The target was a MIP18 family-like domain-containing protein from Chloroflexota.

Target sequence: MTENTEDVVLEALRGVIDPEIGLNVVELGLIRDLEVENGHTKITMILTTPFCPYGPAMIEQVRRTADEASGGTTEVEIGTELWDPSMMEEGAGGDWGLF

Starting antibody Fv, numbered sequentially along each chain: VH: QVQLQESGAGLVKPSETLSLTCGVAGGSSSKALYSWIRQPPGKGLEWIGEIYGSDDTNYNPSLKSRVTISVDTSKSQFSLKLSSVTAADTAVYYCARLESDRLESESTQYWGQGTLVTVSS VL: DIQMTQSPSILSASVGDRVTITCRASQSIYTFLAWYQQKPGKAPTLVIYDASSRASGVPSRFSGTESGTEFTLTISSLQPDDFATYYCQQLYSDPSTFGQGTKLEIK

Modelled complex:
Amino acid sequence: MTENTEDVVLEALRGVIDPEIGLNVVELGLIRDLEVENGHTKITMILTTPFCPYGPAMIEQVRRTADEASGGTTEVEIGTELWDPSMMEEGAGGDWGLF
Amino acid sequence: QVQLQESGAGLVKPSETLSLTCGVAGGSSSKALYSWIRQPPGKGLEWIGEIYGSDDTNYNPSLKSRVTISVDTSKSQFSLKLSSVTAADTAVYYCARLESDRLESESTQYWGQGTLVTVSS
Amino acid sequence: DIQMTQSPSILSASVGDRVTITCRASQSIYTFLAWYQQKPGKAPTLVIYDASSRASGVPSRFSGTESGTEFTLTISSLQPDDFATYYCQQLYSDPSTFGQGTKLEIK
């Protein structure tokens, strides 16, 4: 039951773009955990750099997008993992000269 | 290693424009966050504003109508202009640069030594 | 604007003491919190970023923690070099704001 909602939320989050990189938060691997329970979504998110000036806007957009997709409420937490290009989905960074 | 140094007039008359330049030596990235922060003598720190890249600015709303921050990448400089100054604008002015390295997942922050600007007739 | 309420304003302590300084944000700032040390006549220097990460070269006796909107800087065993003024800064919402400072004085 919750797996379908989790998948729906995760796919919706592909609409949230990191404006510095031009890739979405899911293909960048920024969504580290996502659980939906009783209409409440808990997301663990990271950023590609500690002092990202677009971080606050992306966090708010993730929350709003998850709310809309689940029809419920969302809590976002910032994870402690350090972002690494290997966290990206296969193919997202392969021919990409970001680094 | 990055070094920042503030420069500009240390004495400005009321109603005139305070103008400071921060010289940046060392940094290699064009995408850094540059900030201006001030500190009145004996008081706390106040964020004035910042610029990311060459044109993405954000200013303290209490100062927004009087502040301009800009970058001159050809000179490795960024600047602060604060118009219509009063004695309340007397402070030590700091420039700062925040750098991040995505591959190392590290961040460093550099501050200039600060320059006192006094607003007095 | 997000208010950063820092306490105490002045803290008297001795070398070897464990001290804590707190900042409370008026709303959620997630982990967008930095701690700075400032000595008289000098620029602030970064001690902690992302609420709990030590900046390069900062001794391990410095640590940062968070719980909700409360952030704590701890110095586990004060050294003579640690007597200074400490500030927190939120970097979540514009305008970025600082706490009013904590002067850490020798007793």

Every structure and binding outcome here was predicted by modeling the interface, not measured.

## Trial 1: VH 56 and VL 92

VH Asp56Tyr + VL Tyr92Thr seemed to diminish predicted affinity sharply against the starting design, the first reference. VH Asp56 had hydrogen-bonded to target Tyr54, and VL Tyr92 had rested on target Pro56. The variant could not be placed reliably on the target, and neither mutation could be blamed alone.

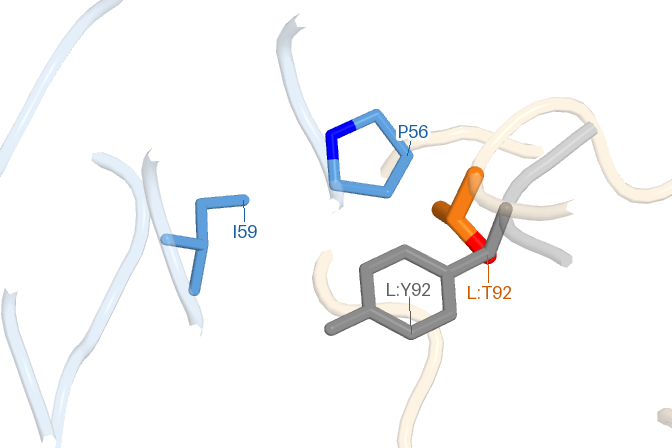
VL Tyr92Thr overlaid on the earlier pose near target Pro56 and Ile59, with the old side chain gray, the new one orange and target residues blue. Dashes in these pictures mark polar contacts in a single prediction; the description keeps to bonds found in a majority of the models.

## Trial 2: VH 103

With VH Leu103Phe, the binder's modeled hold on the target was essentially unchanged. This CDR-H3 position kept its contact with target Pro85 but lost target Phe99, as did VH Arg102. New contacts elsewhere with target Pro50 and Phe51 may have compensated. The reference kept leucine.

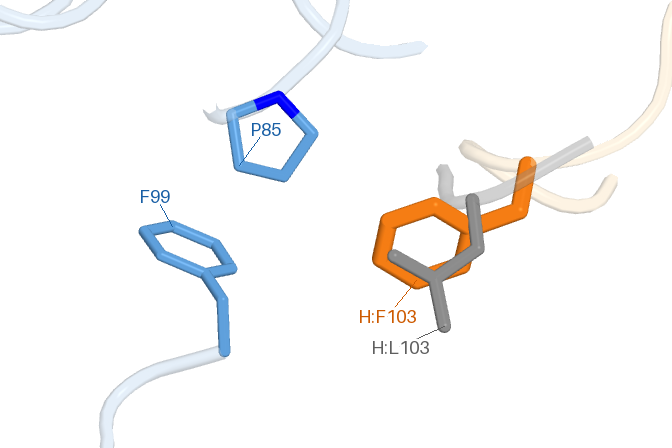
VH Leu103Phe beside target Pro85 and Phe99.

## Trial 3: VL 30

Predicted binding after VL Tyr30Ile was far weaker. The CDR-L1 tyrosine had covered a hydrophobic patch formed by target Ile59, Val76 and Ile78. A shorter, branched side chain may have been unable to span it, although the variant gave no dependable structure to check. Tyrosine stayed.

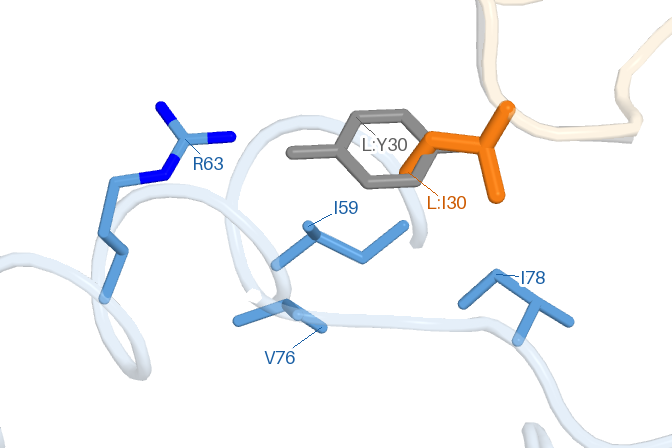
VL Tyr30Ile overlaid on the earlier pose near target Ile59, Val76 and Ile78.

## Trial 4: VH 103

It seemed that VH Leu103Gln left predicted affinity about where it was. Leucine had touched target Pro85 and Phe99, whereas the polar glutamine found no lasting partner. This suggested that the leucine contributed little in the starting design, which remained the reference.

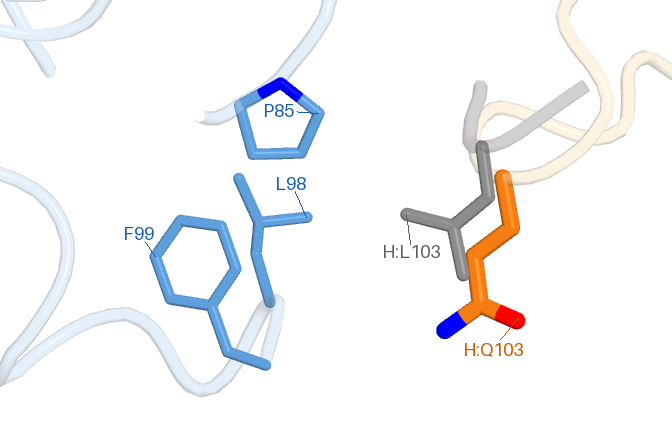
VH Leu103Gln with target Pro85, Leu98 and Phe99.

## Trial 5: VL 92

Upon VL Tyr92Met, the complex was predicted to form about as readily. Methionine took over the contact with target Pro56, so a flexible nonpolar chain could apparently stand in for the ring. Contacts shifted elsewhere with little net effect, and the mutation was not kept.

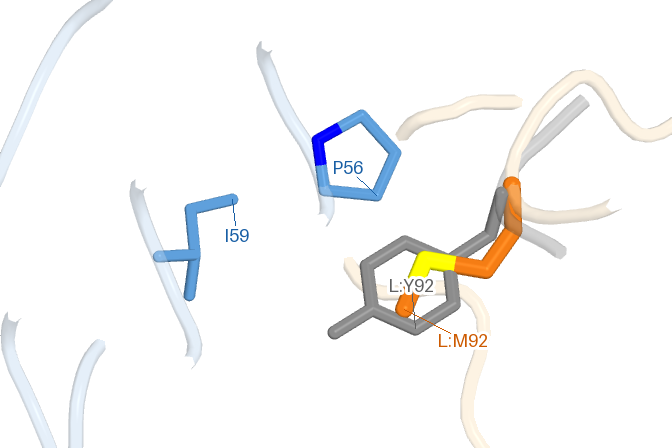
VL Tyr92Met next to target Pro56 and Ile59.

## Trial 6: VH 107 and VL 30

VH Ser107Phe + VL Tyr30Met was evaluated next. This binder was predicted to bind far more weakly than the reference, with no trustworthy pose, and was dropped. The small VH Ser107 had sat against target Pro50 and Phe51, where phenylalanine might not fit. Methionine might also have covered the target patch around Val76 less well than tyrosine, but the two effects were not separated.

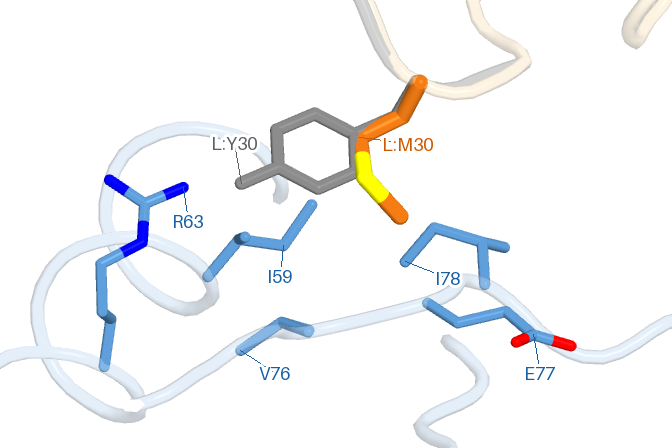
VL Tyr30Met overlaid on the earlier pose near target Ile59, Val76 and Ile78.

## Trial 7: VL 91

VL Leu91Tyr seemed to enhance predicted affinity, and the variant became the reference. Both side chains at this CDR-L3 position met target Phe51, but an aromatic ring plausibly offered it a broader partner. VL Leu46 also reached that target ring, and VH Asp56 settled against target Tyr54. VH Ser107 exchanged packing against target Pro50 for a hydrogen bond to its backbone. These gains apparently outweighed the losses, which included the hydrogen bond from VH Arg102 to target Thr48.

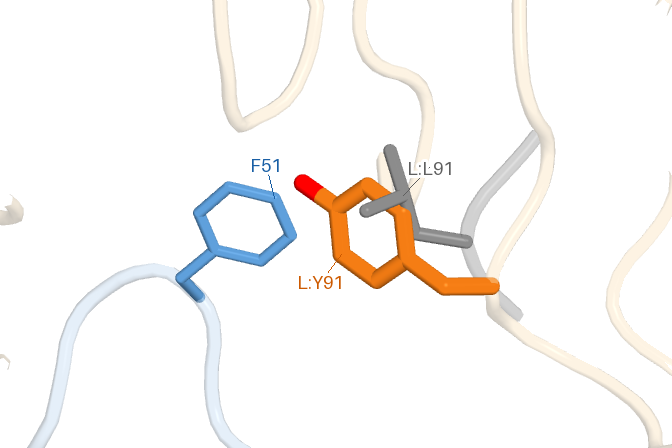
VL Leu91Tyr beside target Phe51.

## Trial 8: VH 102 and VL 32

With VH Arg102Tyr + VL Phe32Trp, the predicted hold on the target loosened greatly, and the pair was rejected. VH Arg102 had formed a salt bridge with target Glu20 while lying against target Ile21, Thr48 and Trp83. VL Phe32 had fitted against target Leu47, Gly55, Pro56 and Ile59. The lost charge or tryptophan's extra bulk could have been responsible, but the variant's placement was too uncertain to tell.

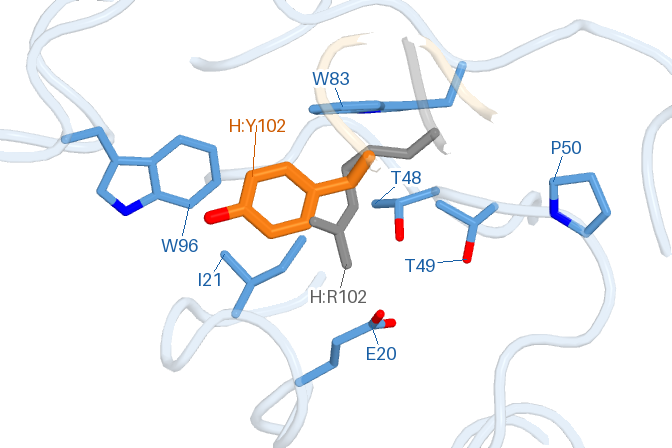
VH Arg102Tyr among target Glu20, Ile21, Thr48 and Trp83.

## Trial 9: VL 49

Computed binding after VL Tyr49Val was about the same. The framework tyrosine had touched target Phe51, and valine touched both that residue and target Pro50. Gains and losses elsewhere appeared to cancel: VH Ser105 acquired a hydrogen bond to the target backbone, while VH Ser100 gave one up. The reference stood.

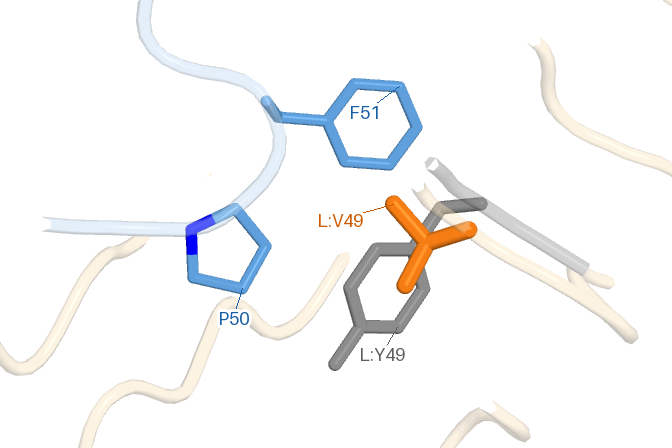
VL Tyr49Val with target Pro50 and Phe51.

## Trial 10: VL 49

It seemed that VL Tyr49Phe left expected affinity roughly where it was, and it was not adopted. Like valine, phenylalanine added target Pro50 to the existing contact with target Phe51. Together, the two trials implied that neither the hydroxyl nor the ring was essential here.

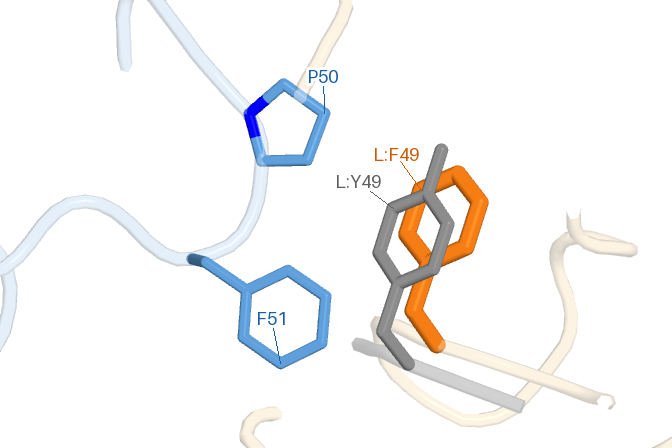
VL Tyr49Phe with target Pro50 and Phe51.

## Trial 11: VH 103

Upon VH Leu103Phe, now in the presence of VL Tyr91, the complex was predicted to form more readily, making this the new reference. Phenylalanine again kept target Pro85 and lost target Phe99, and VH Ser100 again came against target Pro50. This time, VH Arg102 also recovered its hydrogen bond to target Thr48. Since the mutation had been neutral in trial 2, its benefit appeared to depend on VL Tyr91, perhaps through the way CDR-H3 was seated.

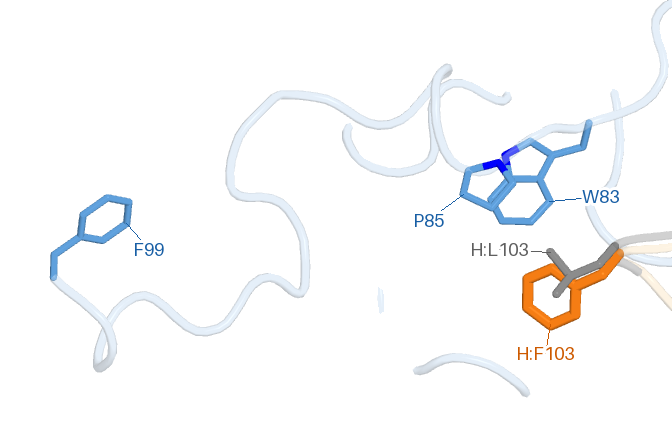
VH Leu103Phe near target Trp83, Pro85 and Phe99.

## Trial 12: VH 103 and VL 30

VH Phe103Ile + VL Tyr30Trp was then evaluated. This binder was expected to bind far more weakly than the reference and was set aside. Isoleucine retained target Pro85 and added target Leu98. Tryptophan kept target Val76 but traded target Ile59 and Ile78 for the charged target Glu77. Uncovering the hydrophobic patch was a plausible cause, though removing VH Phe103 may also have contributed.

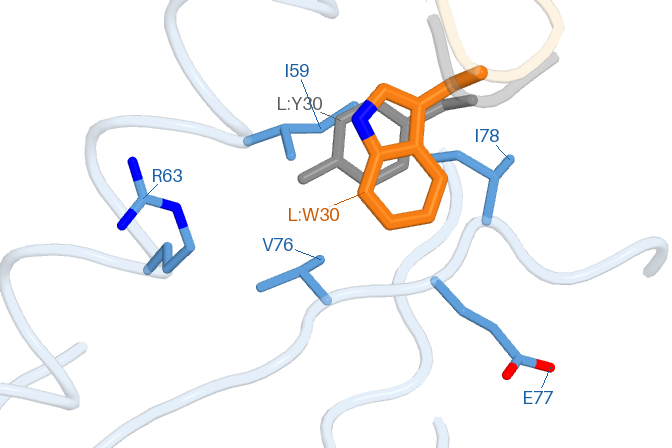
VL Tyr30Trp with target Ile59, Val76, Glu77 and Ile78.

## Trial 13: VH 56 and VH 102

VH Asp56Gln + VH Arg102Leu seemed to diminish predicted affinity severely, so the reference stayed. No reliable complex emerged. Glutamine could in principle have preserved the hydrogen bond to target Tyr54, whereas leucine could replace neither the salt bridge to target Glu20 nor arginine's side-chain hydrogen bonding. That cast suspicion on the loss of arginine without isolating it.

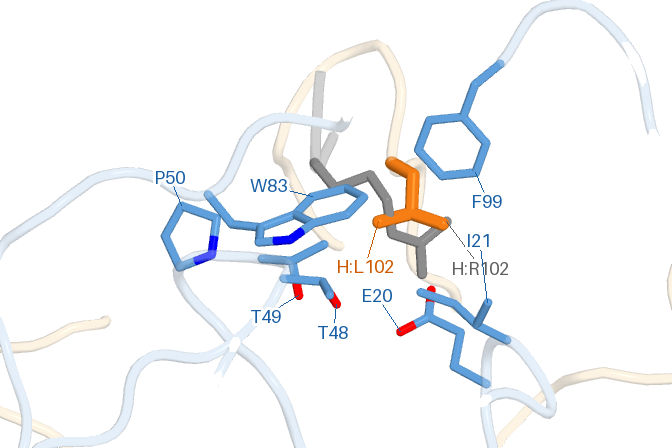
VH Arg102Leu among target Glu20, Ile21, Thr48, Thr49 and Trp83.

## Trial 14: VH 56 and VH 105

With VH Asp56Glu + VH Ser105Gln, the modeled hold on the target tightened, and both mutations entered the reference. Glutamate preserved the negative charge, along with the hydrogen bond and packing at target Tyr54. Glutamine stayed against target Leu82 and, probably through its longer reach, hydrogen-bonded to the backbone of target Thr48. Meanwhile, VH Arg102 lost its hydrogen bonds to target Thr48 and Thr49. Neither mutation could be credited alone.

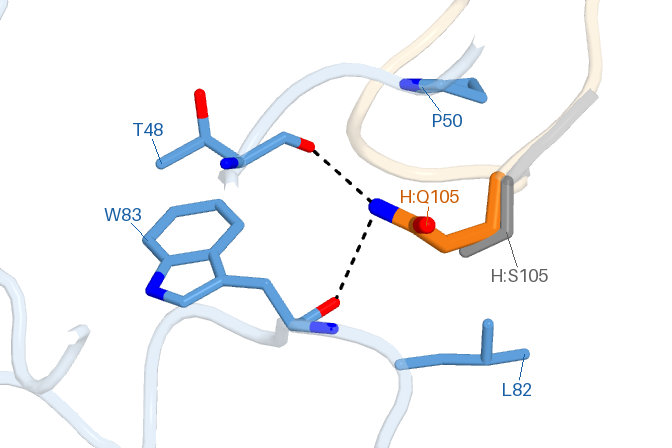
VH Ser105Gln near target Thr48, Pro50, Leu82 and Trp83.

## Trial 15: VH 105

Predicted binding after VH Gln105Arg was weaker, and glutamine was retained. Arginine kept the hydrogen bond to the target Thr48 backbone but lost contact with target Leu82, and new hydrogen bonds elsewhere did not make up the difference. The longer, charged side chain may have been unable to satisfy both partners at once.

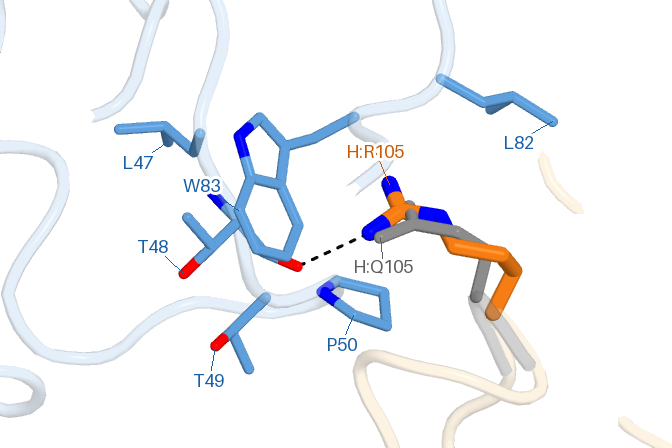
VH Gln105Arg near target Thr48, Thr49, Leu82 and Trp83.

## The final design and what the predictions favored

The best design came from trial 14 and carried VH Asp56Glu + VH Leu103Phe + VH Ser105Gln + VL Leu91Tyr. It was predicted to bind far better than the starting design, with a confidently modeled interface.

Final sequences: VH: QVQLQESGAGLVKPSETLSLTCGVAGGSSSKALYSWIRQPPGKGLEWIGEIYGSDETNYNPSLKSRVTISVDTSKSQFSLKLSSVTAADTAVYYCARLESDRFEQESTQYWGQGTLVTVSS VL: DIQMTQSPSILSASVGDRVTITCRASQSIYTFLAWYQQKPGKAPTLVIYDASSRASGVPSRFSGTESGTEFTLTISSLQPDDFATYYCQQYYSDPSTFGQGTKLEIK

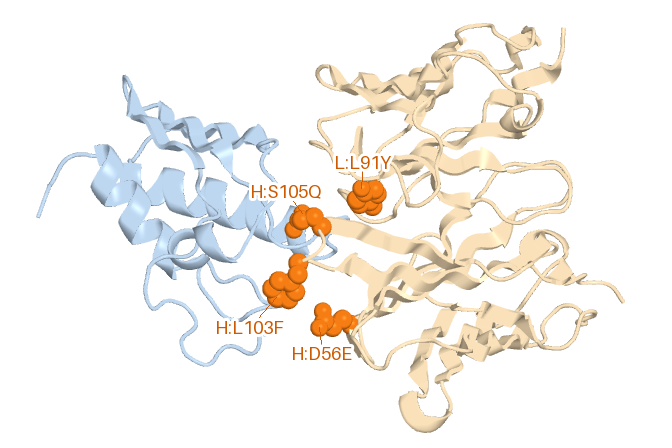
The whole final complex, with the target pale blue, the binder pale orange and side chains that differ from the start as orange spheres.

The predictions favored surrounding target Phe51 with largely nonpolar surface, including VH Leu98, VL Leu46 and a tyrosine at VL 91. Small serines at VH 100 and 107 hydrogen-bonded to the neighboring target Pro50 backbone. VL Tyr30 and VL Phe32 covered the hydrophobic surface around target Ile59, while VH Arg102 and VH Tyr52 supplied a positive charge and a hydrogen bond to target Glu20.

Phenylalanine at VH 103, against target Pro85, was favored once VL Tyr91 was present. VH Glu56 and VH Gln105 were favored as a pair, each combining a hydrogen bond with packing. There was more latitude at VL 49, which accepted valine or phenylalanine, and at VL 92, which accepted methionine.

The predictions argued against arginine at VH 105 and, more strongly, against replacing VL Tyr30 or VH Arg102. Every variant lacking either residue fared far worse, although only VL Tyr30Ile was tested alone. VH Asp56Tyr, VH Ser107Phe, VL Phe32Trp and VL Tyr92Thr also warranted caution, on the weaker evidence of paired mutations.